# Fitting a minibinder to a phosphodiesterase delta-like protein

An exposed β-strand offers backbone hydrogen bonds that a binder must win from water. This site on a phosphodiesterase delta-like protein from Bilateria consists mostly of strands and loops, with aromatic, aliphatic and charged side chains close together. The problem is to pair with the backbone and cover nonpolar surface without leaving buried polar groups unpartnered.

Target sequence: MATTATRHQDSKLSEKAESILAGFKLNWMNLRDAETGKVLWQSTEDMADPKREHKAHVPKNLLKCRTVSREINFTSSVKIEKFRLEQRVYLKGTIIEEWYFDFGFVIPDSTNTWQNMIEAAPESQMFPPSVLSGNVVVETLFYDGDLLVSTSRVRLYYD

Starting binder: QKEKYPRPIIIEVTLPNGEEGTLVLIPDDKEERKKLLKKYIKKLEKAAEKNKGNPELVKYLKMAIKNKEEEIKEL

Computed backbone of the complex, before any changes:
């Protein structure tokens, strides 16, 4: 059991994490072929909501892209001192990719577009859509510095 | 082994008052990355000067500047 002082500190960190999560809004997200700029998938669904596993139906042609551009548009009603994401890509429960994305300081009530160029893992290029569809889960860990704010999951279907 | 980070990174910010800024972090070259971060810091400093009548926004702009200054130190 944690000491009384440790429990007090953990409660304050939990309140901070809940405040950040409550004030955070993912407005939209898209995926583009980085070479052509063509939007291949987009959503205004709050894929960051940790309360359920989300589903994303992406086109099969996404698998042909060597580099994918991902844009995320978001706001926060409270400051986030060092916004960052850790993402783990699972195929049937086995990690096949792990990515780290650093944004930095989030000014309260600013609107932010965050674009990252993501190179496809060789393993994801080895399997057909029929093997991947319904079996790929992207787990996203939302941090402020070392403080875990939330964990969310999206299951991919390649149509 | 080092963690995998995507490159490039492009950040577009629209401040609460509608002012816009863009940060582009394209290369692995430390010196070029420092130059881009310094250029962005100068944009934030100009935004803070322009917005002297809004002390709350200036406070947050200074925090954003400090965040990027720390990134430079870590390079």
């Amino acid at each position: 059991m944690a000491t009384t002082a440790t429990r007090h500190q953990d409660s304050k960190l939990s309140e901070k994490a809940e405040s950040i999560l409550a004030g955070f809004k993912l407005n939209w997200m898209n995926l583009r072929d980085a070479e052509t700029g063509k939007v291949l998938w987009q959503s205004t669904e709050d894929m960051a909501d940790p309360k359920r596993e989300h589903k994303a139906h992406v086109p099969k042609n996404l698998l042909k892209c060597r580099t994918v551009s991902r844009e995320i548009n978001f706001t926060s009603s409270v400051k986030i001192e060092k916004f960052r994401l850790e993402q783990r890509v699972y195929l049937k429960g086995t990690i096949i990719e792990e990515w780290y994305f650093d944004f930095g300081f989030v000014i309260p009530d600013s609107t932010n577009t965050w674009q990252n160029m993501i190179e496809a893992a060789p393993e994801s290029q080895m399997f057909p859509p029929s093997v991947l569809s319904g079996n790929v889960v992207v787990e996203t860990l939302f941090y402020d510095g070392d403080l875990l704010v939330s964990t969310s999951r999206v299951r991919l279907y390649y149509d | 082994q080092k963690e995998k980070y995507p490159r490039p990174i492009i950040i577009e910010v629209t401040l609460p008052n509608g002012e816009e800024g863009t940060l582009v972090l394209i290369p692995d070259d430390k010196e070029e990355r420092k130059k881009l971060l310094k250029k962005y810091i100068k944009k934030l400093e100009k935004a803070a000067e322009k917005n002297k009548g809004n002390p709350e926004l200036v406070k947050y702009l200074k925090m954003a500047i400090k965040n990027k200054e720390e990134e430079i130190k870590e390079l």

All structures and binding effects described here were predicted computationally, and none is an experimental observation.

The binder had 75 residues; below, positions up to 75 are the binder's and higher numbers are the target's. Initially, Ile10, Glu12 and Thr14 in its first strand formed backbone hydrogen bonds with target Gln115, Thr113 and Thr111, while its second helix lay against the target loop around Phe105. Each mutant was compared with the parent sequence, meaning the best design at that point.

## I9Q

Ile9, in the first strand, only grazed target Asp102, Trp114, Gln115 and Asn116. Glutamine here ranked better and was carried forward. It hydrogen-bonded to the Asp102 backbone and to Trp114, against which it also packed, while binder Arg7 gained contact with Trp99. The amide probably satisfied polar groups that a hydrocarbon could not.

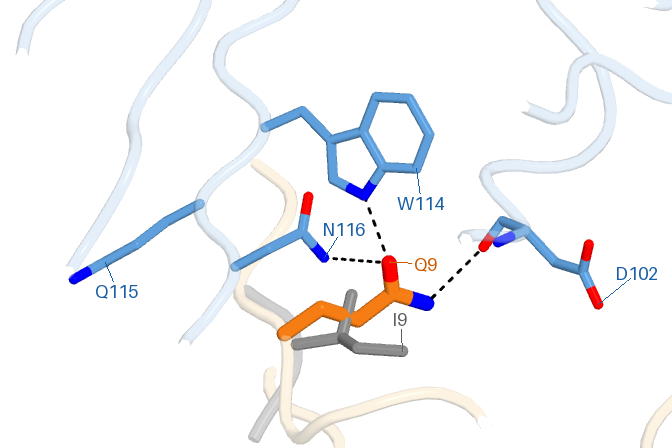
I9Q beside target Asp102, Trp114, Gln115 and Asn116, with the old side chain gray, the new one orange and target residues blue. Each close-up shows one of several predicted models, with close polar atoms joined by dashes; the discussion ignores those that don't recur across predictions.

## R7H

Arg7, in the N-terminal loop, rested against target Trp99 and Phe101. With histidine, predicted binding was essentially unchanged, so arginine stayed. His7 kept Phe101 but exchanged Trp99 for packing and a hydrogen bond to the backbone at Met117, apparently an even trade.

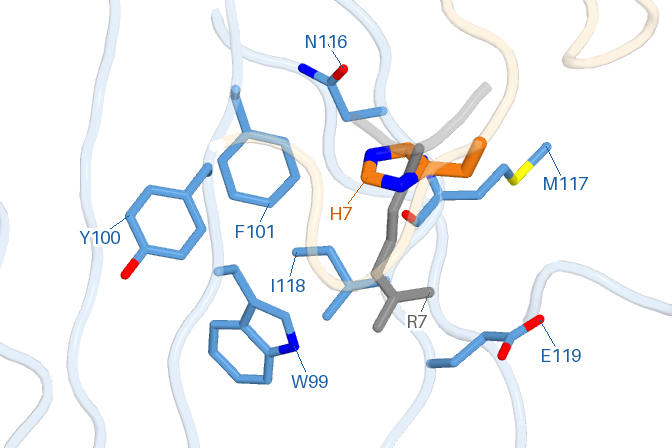
R7H among target residues including Trp99, Phe101 and Met117.

## P27A

The loop residue Pro27 had no lasting contact with the target. The alanine mutant outperformed the parent sequence in silico and replaced it. Ala27 made no stable contact either, and Gln9 lost its packing against Trp114, so the contacts do not explain the gain.

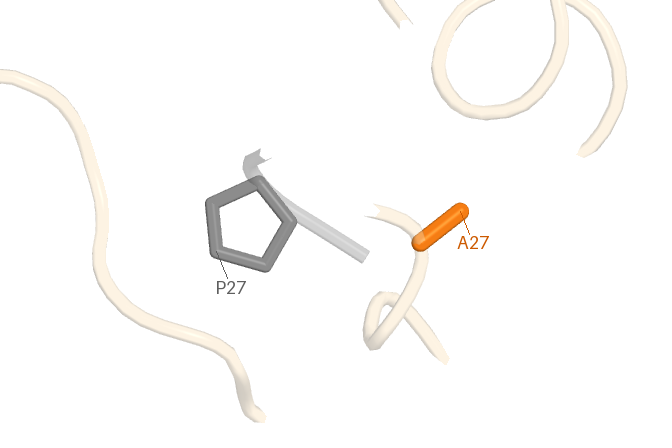
P27A, with the old binder overlaid on the new pose and no target residue near enough to draw.

## L15E

Leu15, in the first strand, lightly brushed target Ile107 and Ser110. The glutamate mutant ranked far worse and was dropped. It could not be placed reliably on the target, so its contacts are unknown. A charge may be poorly tolerated beside nonpolar Ile107, or may disturb the binder's own fold.

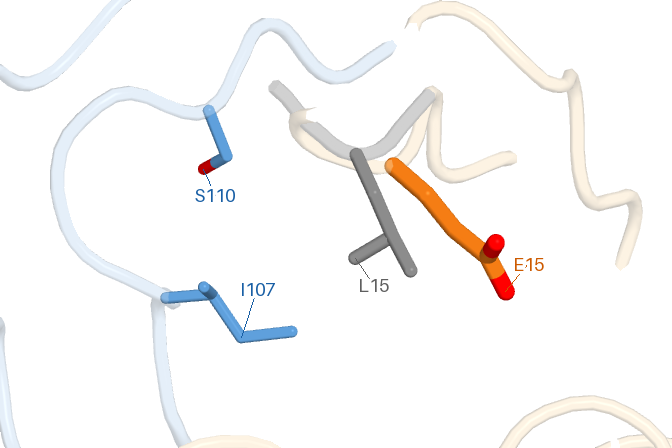
L15E with target Ile107 and Ser110.

## V13T and A64V

Strand residue Val13 made marginal contact with target Ser110, Thr111 and Asn112, and helix residue Ala64 sat against Phe105. Together, the mutations were expected to reduce affinity sharply, and neither was kept. Thr13 packed against and hydrogen-bonded to Asn112, Val64 added Ile107, and binder Tyr60 lost Lys79. Added polarity in the strand or added bulk in the helix could have been responsible.

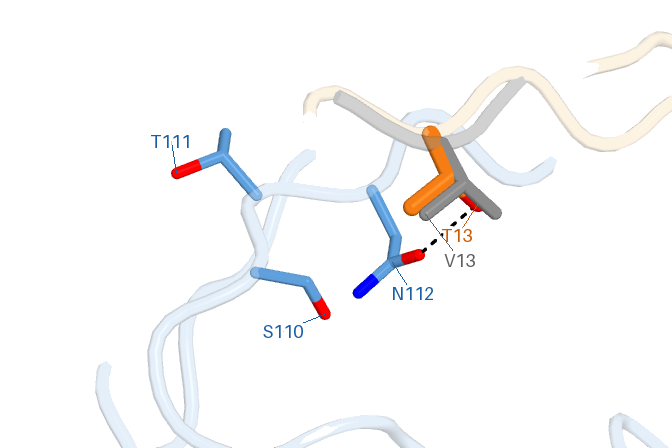
V13T beside target Ser110, Thr111 and Asn112.

## K4Y

Lys4, in the N-terminal loop, had no consistent target partner. Tyrosine ranked about the same and was not adopted. It packed against Tyr100 and Asp102 and hydrogen-bonded to the latter, but the cost of ordering a loose terminus may have offset these contacts.

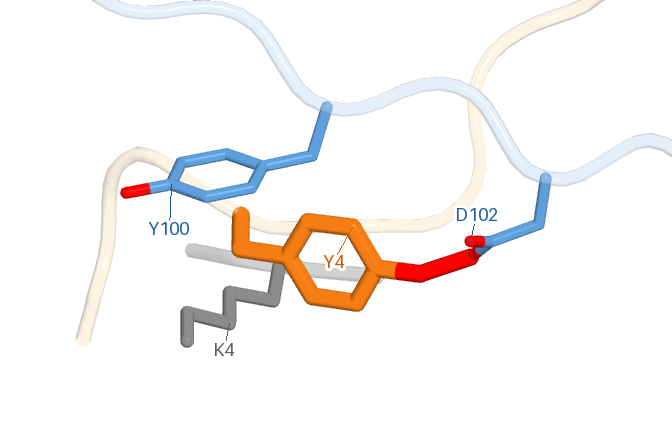
K4Y near target Tyr100 and Asp102.

## P8R and E12K

Pro8, just before the first strand, skimmed target Gln115, Asn116 and Met117, while Glu12 paired with the Thr113 backbone. Predicted binding improved, and both mutations entered the parent sequence.

Arg8 packed against Met117, paired with its backbone and formed a salt bridge with Glu119; Lys12 preserved the bond to Thr113. Nearby, binder Lys4 gained a backbone hydrogen bond with Tyr100, Tyr5 packed against that same residue, and Pro6 met Trp99. Unlike proline, arginine has a backbone NH, which plausibly helped extend the strand pairing, although neither mutation was tested alone.

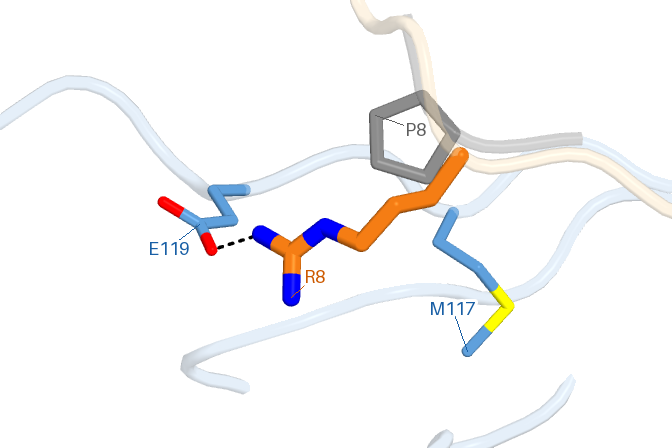
P8R with target Met117 and Glu119.

## E3A and N67Q

Glu3 lacked a regular contact, whereas Asn67, in the second helix, lay against target Gly104 and Phe105. This mutant underperformed in silico and was set aside. Ala3 reached Tyr100, and Gln67 kept both partners while adding a hydrogen bond to the Phe105 backbone. Binder Pro6 shifted from Trp99 to Asn116, but the contacts offer no clear cause for the decline.

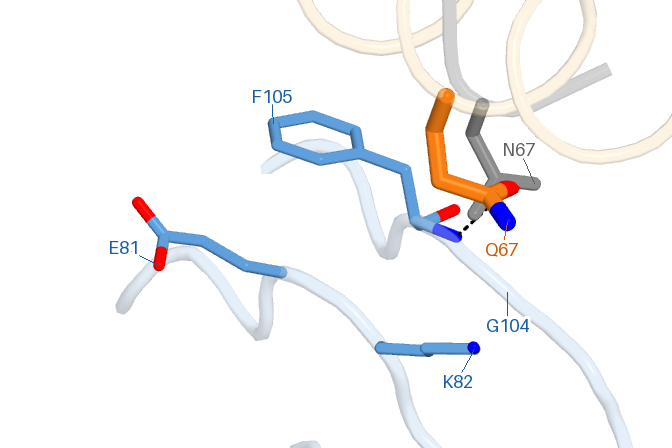
N67Q beside target Glu81, Lys82, Gly104 and Phe105.

## Y60Q

From the second helix, Tyr60 spanned target Lys79, Phe105, Ile107 and Pro108. Glutamine reduced predicted binding, so tyrosine remained. Gln60 held only Phe105 and Pro108, suggesting that the broad aromatic ring covered this largely nonpolar patch better than a narrow, polar side chain.

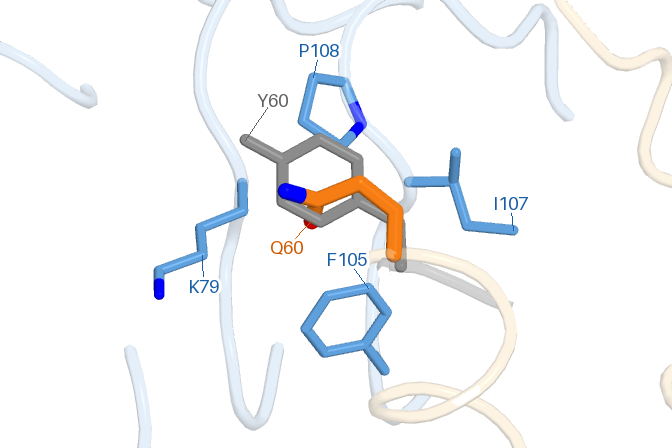
Y60Q among target Lys79, Phe105, Ile107 and Pro108.

## M63T

Met63, a helical turn further along, leaned on target Phe105. Threonine ranked far worse and was discarded. Thr63 still touched Phe105, but neighboring Ala64 no longer did. A short, β-branched residue probably fitted the ring less well than flexible methionine, and it is also less favorable in a helix.

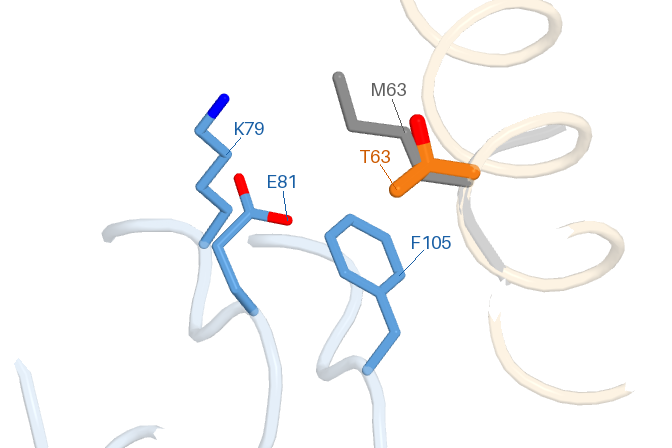
M63T with target Lys79, Glu81 and Phe105.

## L15Y and N67H

In the parent sequence, Leu15 now packed against target Ile107, and Asn67 against Gly104 and Phe105. A large loss of affinity was predicted for this pair, which was not retained. Tyr15 kept Ile107, His67 traded Gly104 for Glu81, and binder Lys68 lost its hydrogen bond to the Phe103 backbone. Either larger side chain might have unsettled the helix against the target.

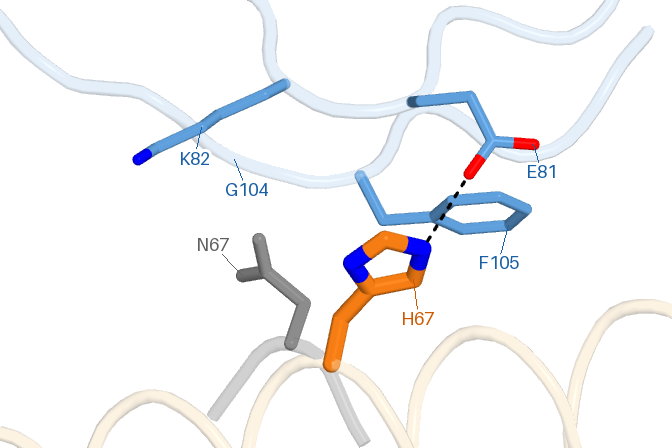
N67H near target Glu81, Lys82, Gly104 and Phe105.

## E3D and R8K

Glu3 had no steady partner, while Arg8 engaged target Met117 and Glu119. These charge-preserving mutations ranked worse, leaving the parent sequence in place. Lys8 held Met117 but lacked the salt bridge, and Asp3 touched Tyr100 while approaching the like-charged Glu98. Binder Gln9 also lost its bond to Trp114. Lost attraction, new repulsion or both may have contributed.

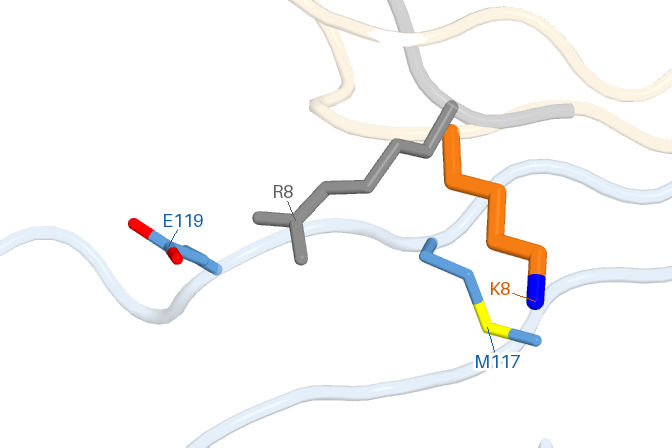
R8K beside target Met117 and Glu119.

## Y5L and Y60V

Tyr5 rested on target Tyr100, and Tyr60 covered Lys79, Phe105, Ile107 and Pro108. The double mutant underperformed markedly in silico and was dropped. Leu5 maintained its contact, but Val60 reached only Ile107 and Pro108, and binder Asn67 lost Gly104. Reduced coverage at position 60 would agree with Y60Q, though Y5L may have shared the cost.

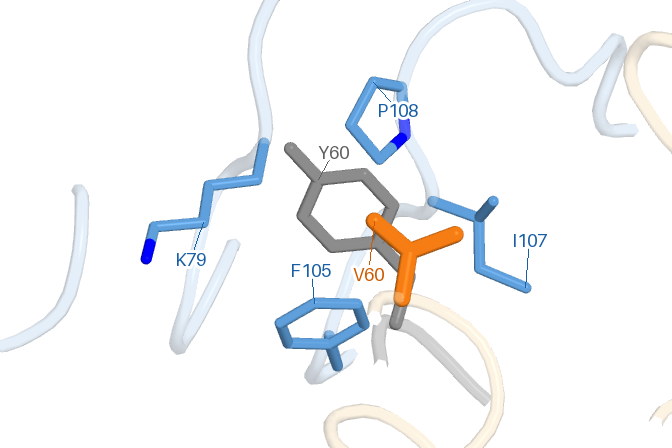
Y60V with target Lys79, Phe105, Ile107 and Pro108.

## I10L and I11V

In the first strand, Ile10 paired with and packed against target Gln115, while Ile11 touched Phe103. Predicted binding fell, and both isoleucines stayed. Leu10 and Val11 kept the same partners, so any penalty may have come from subtler differences in fit or strand preference.

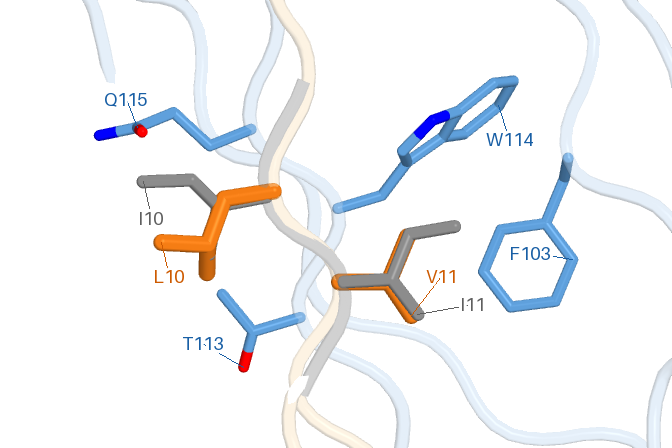
I10L and I11V beside target Phe103, Thr113, Trp114 and Gln115.

## Y60K and M63K

Tyr60 and Met63 shared target Phe105, with the tyrosine also contacting Lys79, Ile107 and Pro108. Two lysines here ranked far worse and were rejected. Lys60 formed a salt bridge with Asp109 but lost Lys79 and Phe105, while Lys63 stayed on Phe105 with its charge near Lys79. Poorer packing and repulsion probably outweighed the new ion pair.

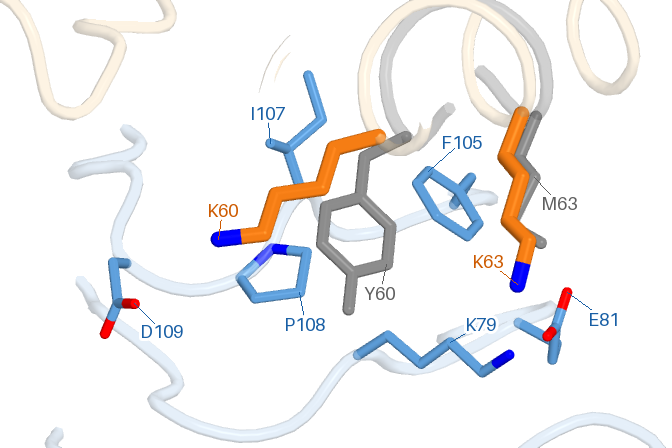
Y60K and M63K among target residues including Lys79, Phe105 and Asp109.

## A64I

The methyl group of Ala64 lay against target Phe105. Isoleucine was expected to reduce affinity greatly, so alanine was retained. Ile64 additionally reached Ile107, but binder Leu15 lost that residue and Tyr60 lost Lys79. Extra bulk seemed to displace neighboring contacts, consistent with the earlier mutant containing A64V.

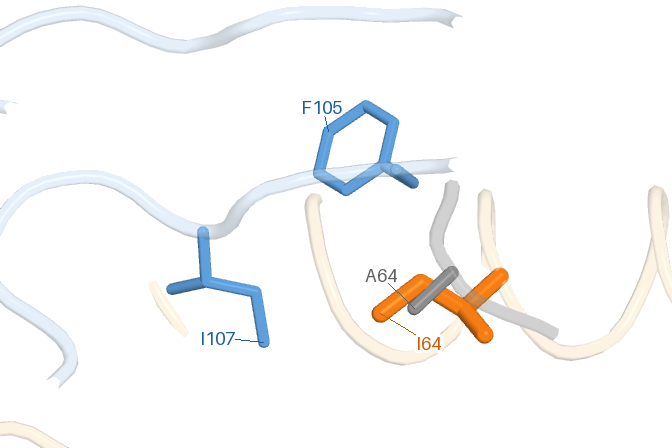
A64I with target Phe105 and Ile107.

## I11V

Ile11, which packed against target Phe103, was next shortened on its own. The mutant ranked worse and was not kept. Val11 still met Phe103, while binder Leu15 lost Ile107. Removing one carbon probably loosened the packing, which could also account for the decline when I10L accompanied it.

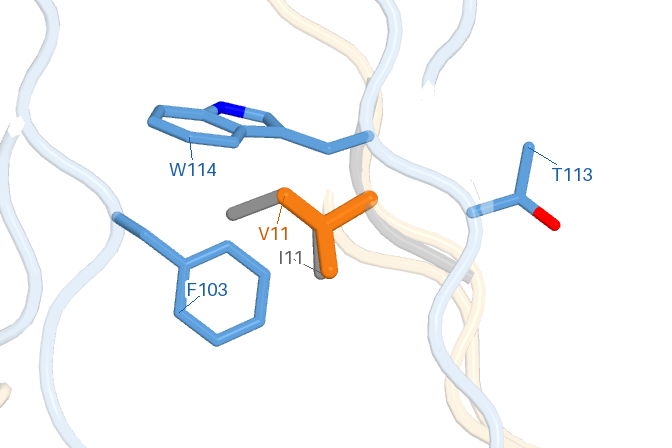
I11V near target Phe103, Thr113 and Trp114.

## P6K and Y60I

Pro6 lay against target Trp99 and Phe101, and Tyr60 against Lys79, Phe105, Ile107 and Pro108. Predicted binding was much reduced, and the parent sequence stood. Lys6 merely grazed Met117, binder Lys4 and Arg8 lost their backbone pairing, and Tyr5 left Tyr100. Ile60 kept only Ile107 and Pro108. Both regions lost contacts, so neither mutation can take sole blame.

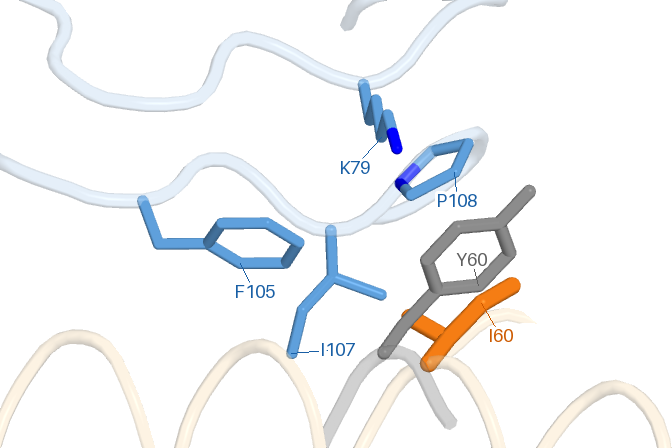
Y60I beside target Lys79, Phe105, Ile107 and Pro108.

## I11L

Ile11, the partner of target Phe103, was exchanged for its isomer. The mutant performed comparably in silico, and isoleucine remained. Leu11 packed against both Phe103 and Trp114. Taken with I11V, this suggested that nonpolar volume mattered more here than the position of the branch.

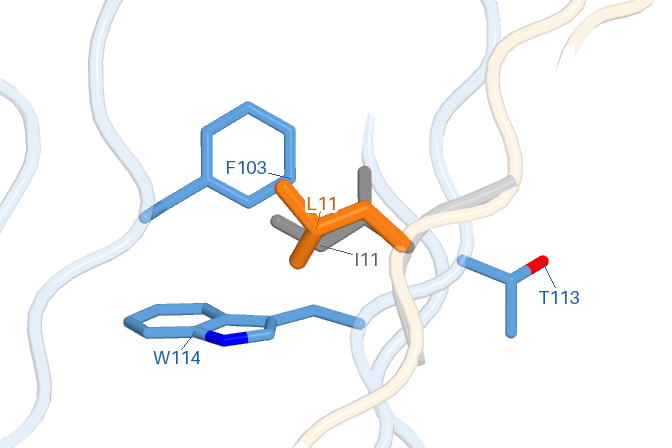
I11L with target Phe103, Thr113 and Trp114.

## I9Q, P27A, P8R and E12K together

The best design carried these four mutations. It ranked far better than the start, and its interface was predicted with confidence.

Final binder: QKEKYPRRQIIKVTLPNGEEGTLVLIADDKEERKKLLKKYIKKLEKAAEKNKGNPELVKYLKMAIKNKEEEIKEL

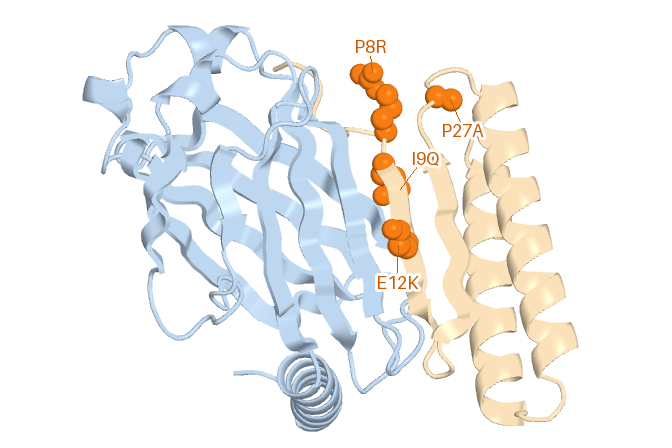
The whole final complex, with the target pale blue, the binder pale orange and side chains that differ from the start as orange spheres.

The predictions favor a binder whose backbone at positions 8, 10, 12 and 14 pairs with target Met117, Gln115, Thr113 and Thr111. Along this segment they favor glutamine at 9 for hydrogen bonds to Asp102 and Trp114, isoleucine or leucine at 11 against Phe103, and leucine at 15 beside Ile107. Arginine at 8, reaching Glu119, and proline at 6, against Trp99 and Phe101, also appear useful, though that evidence comes from double mutants.

On the helix, the modelled preference is for close packing around target Phe105: a broad aromatic ring at 60, flexible nonpolar methionine at 63 and small alanine at 64, with Asn67 and Lys68 completing the contact. The predictions argue against an acidic residue at 15, a shorter side chain at 11, β-branching at 63 or 64, and possibly like charges near target Lys79 or Glu98. Around Phe105, a new contact did not make up for the packing it displaced.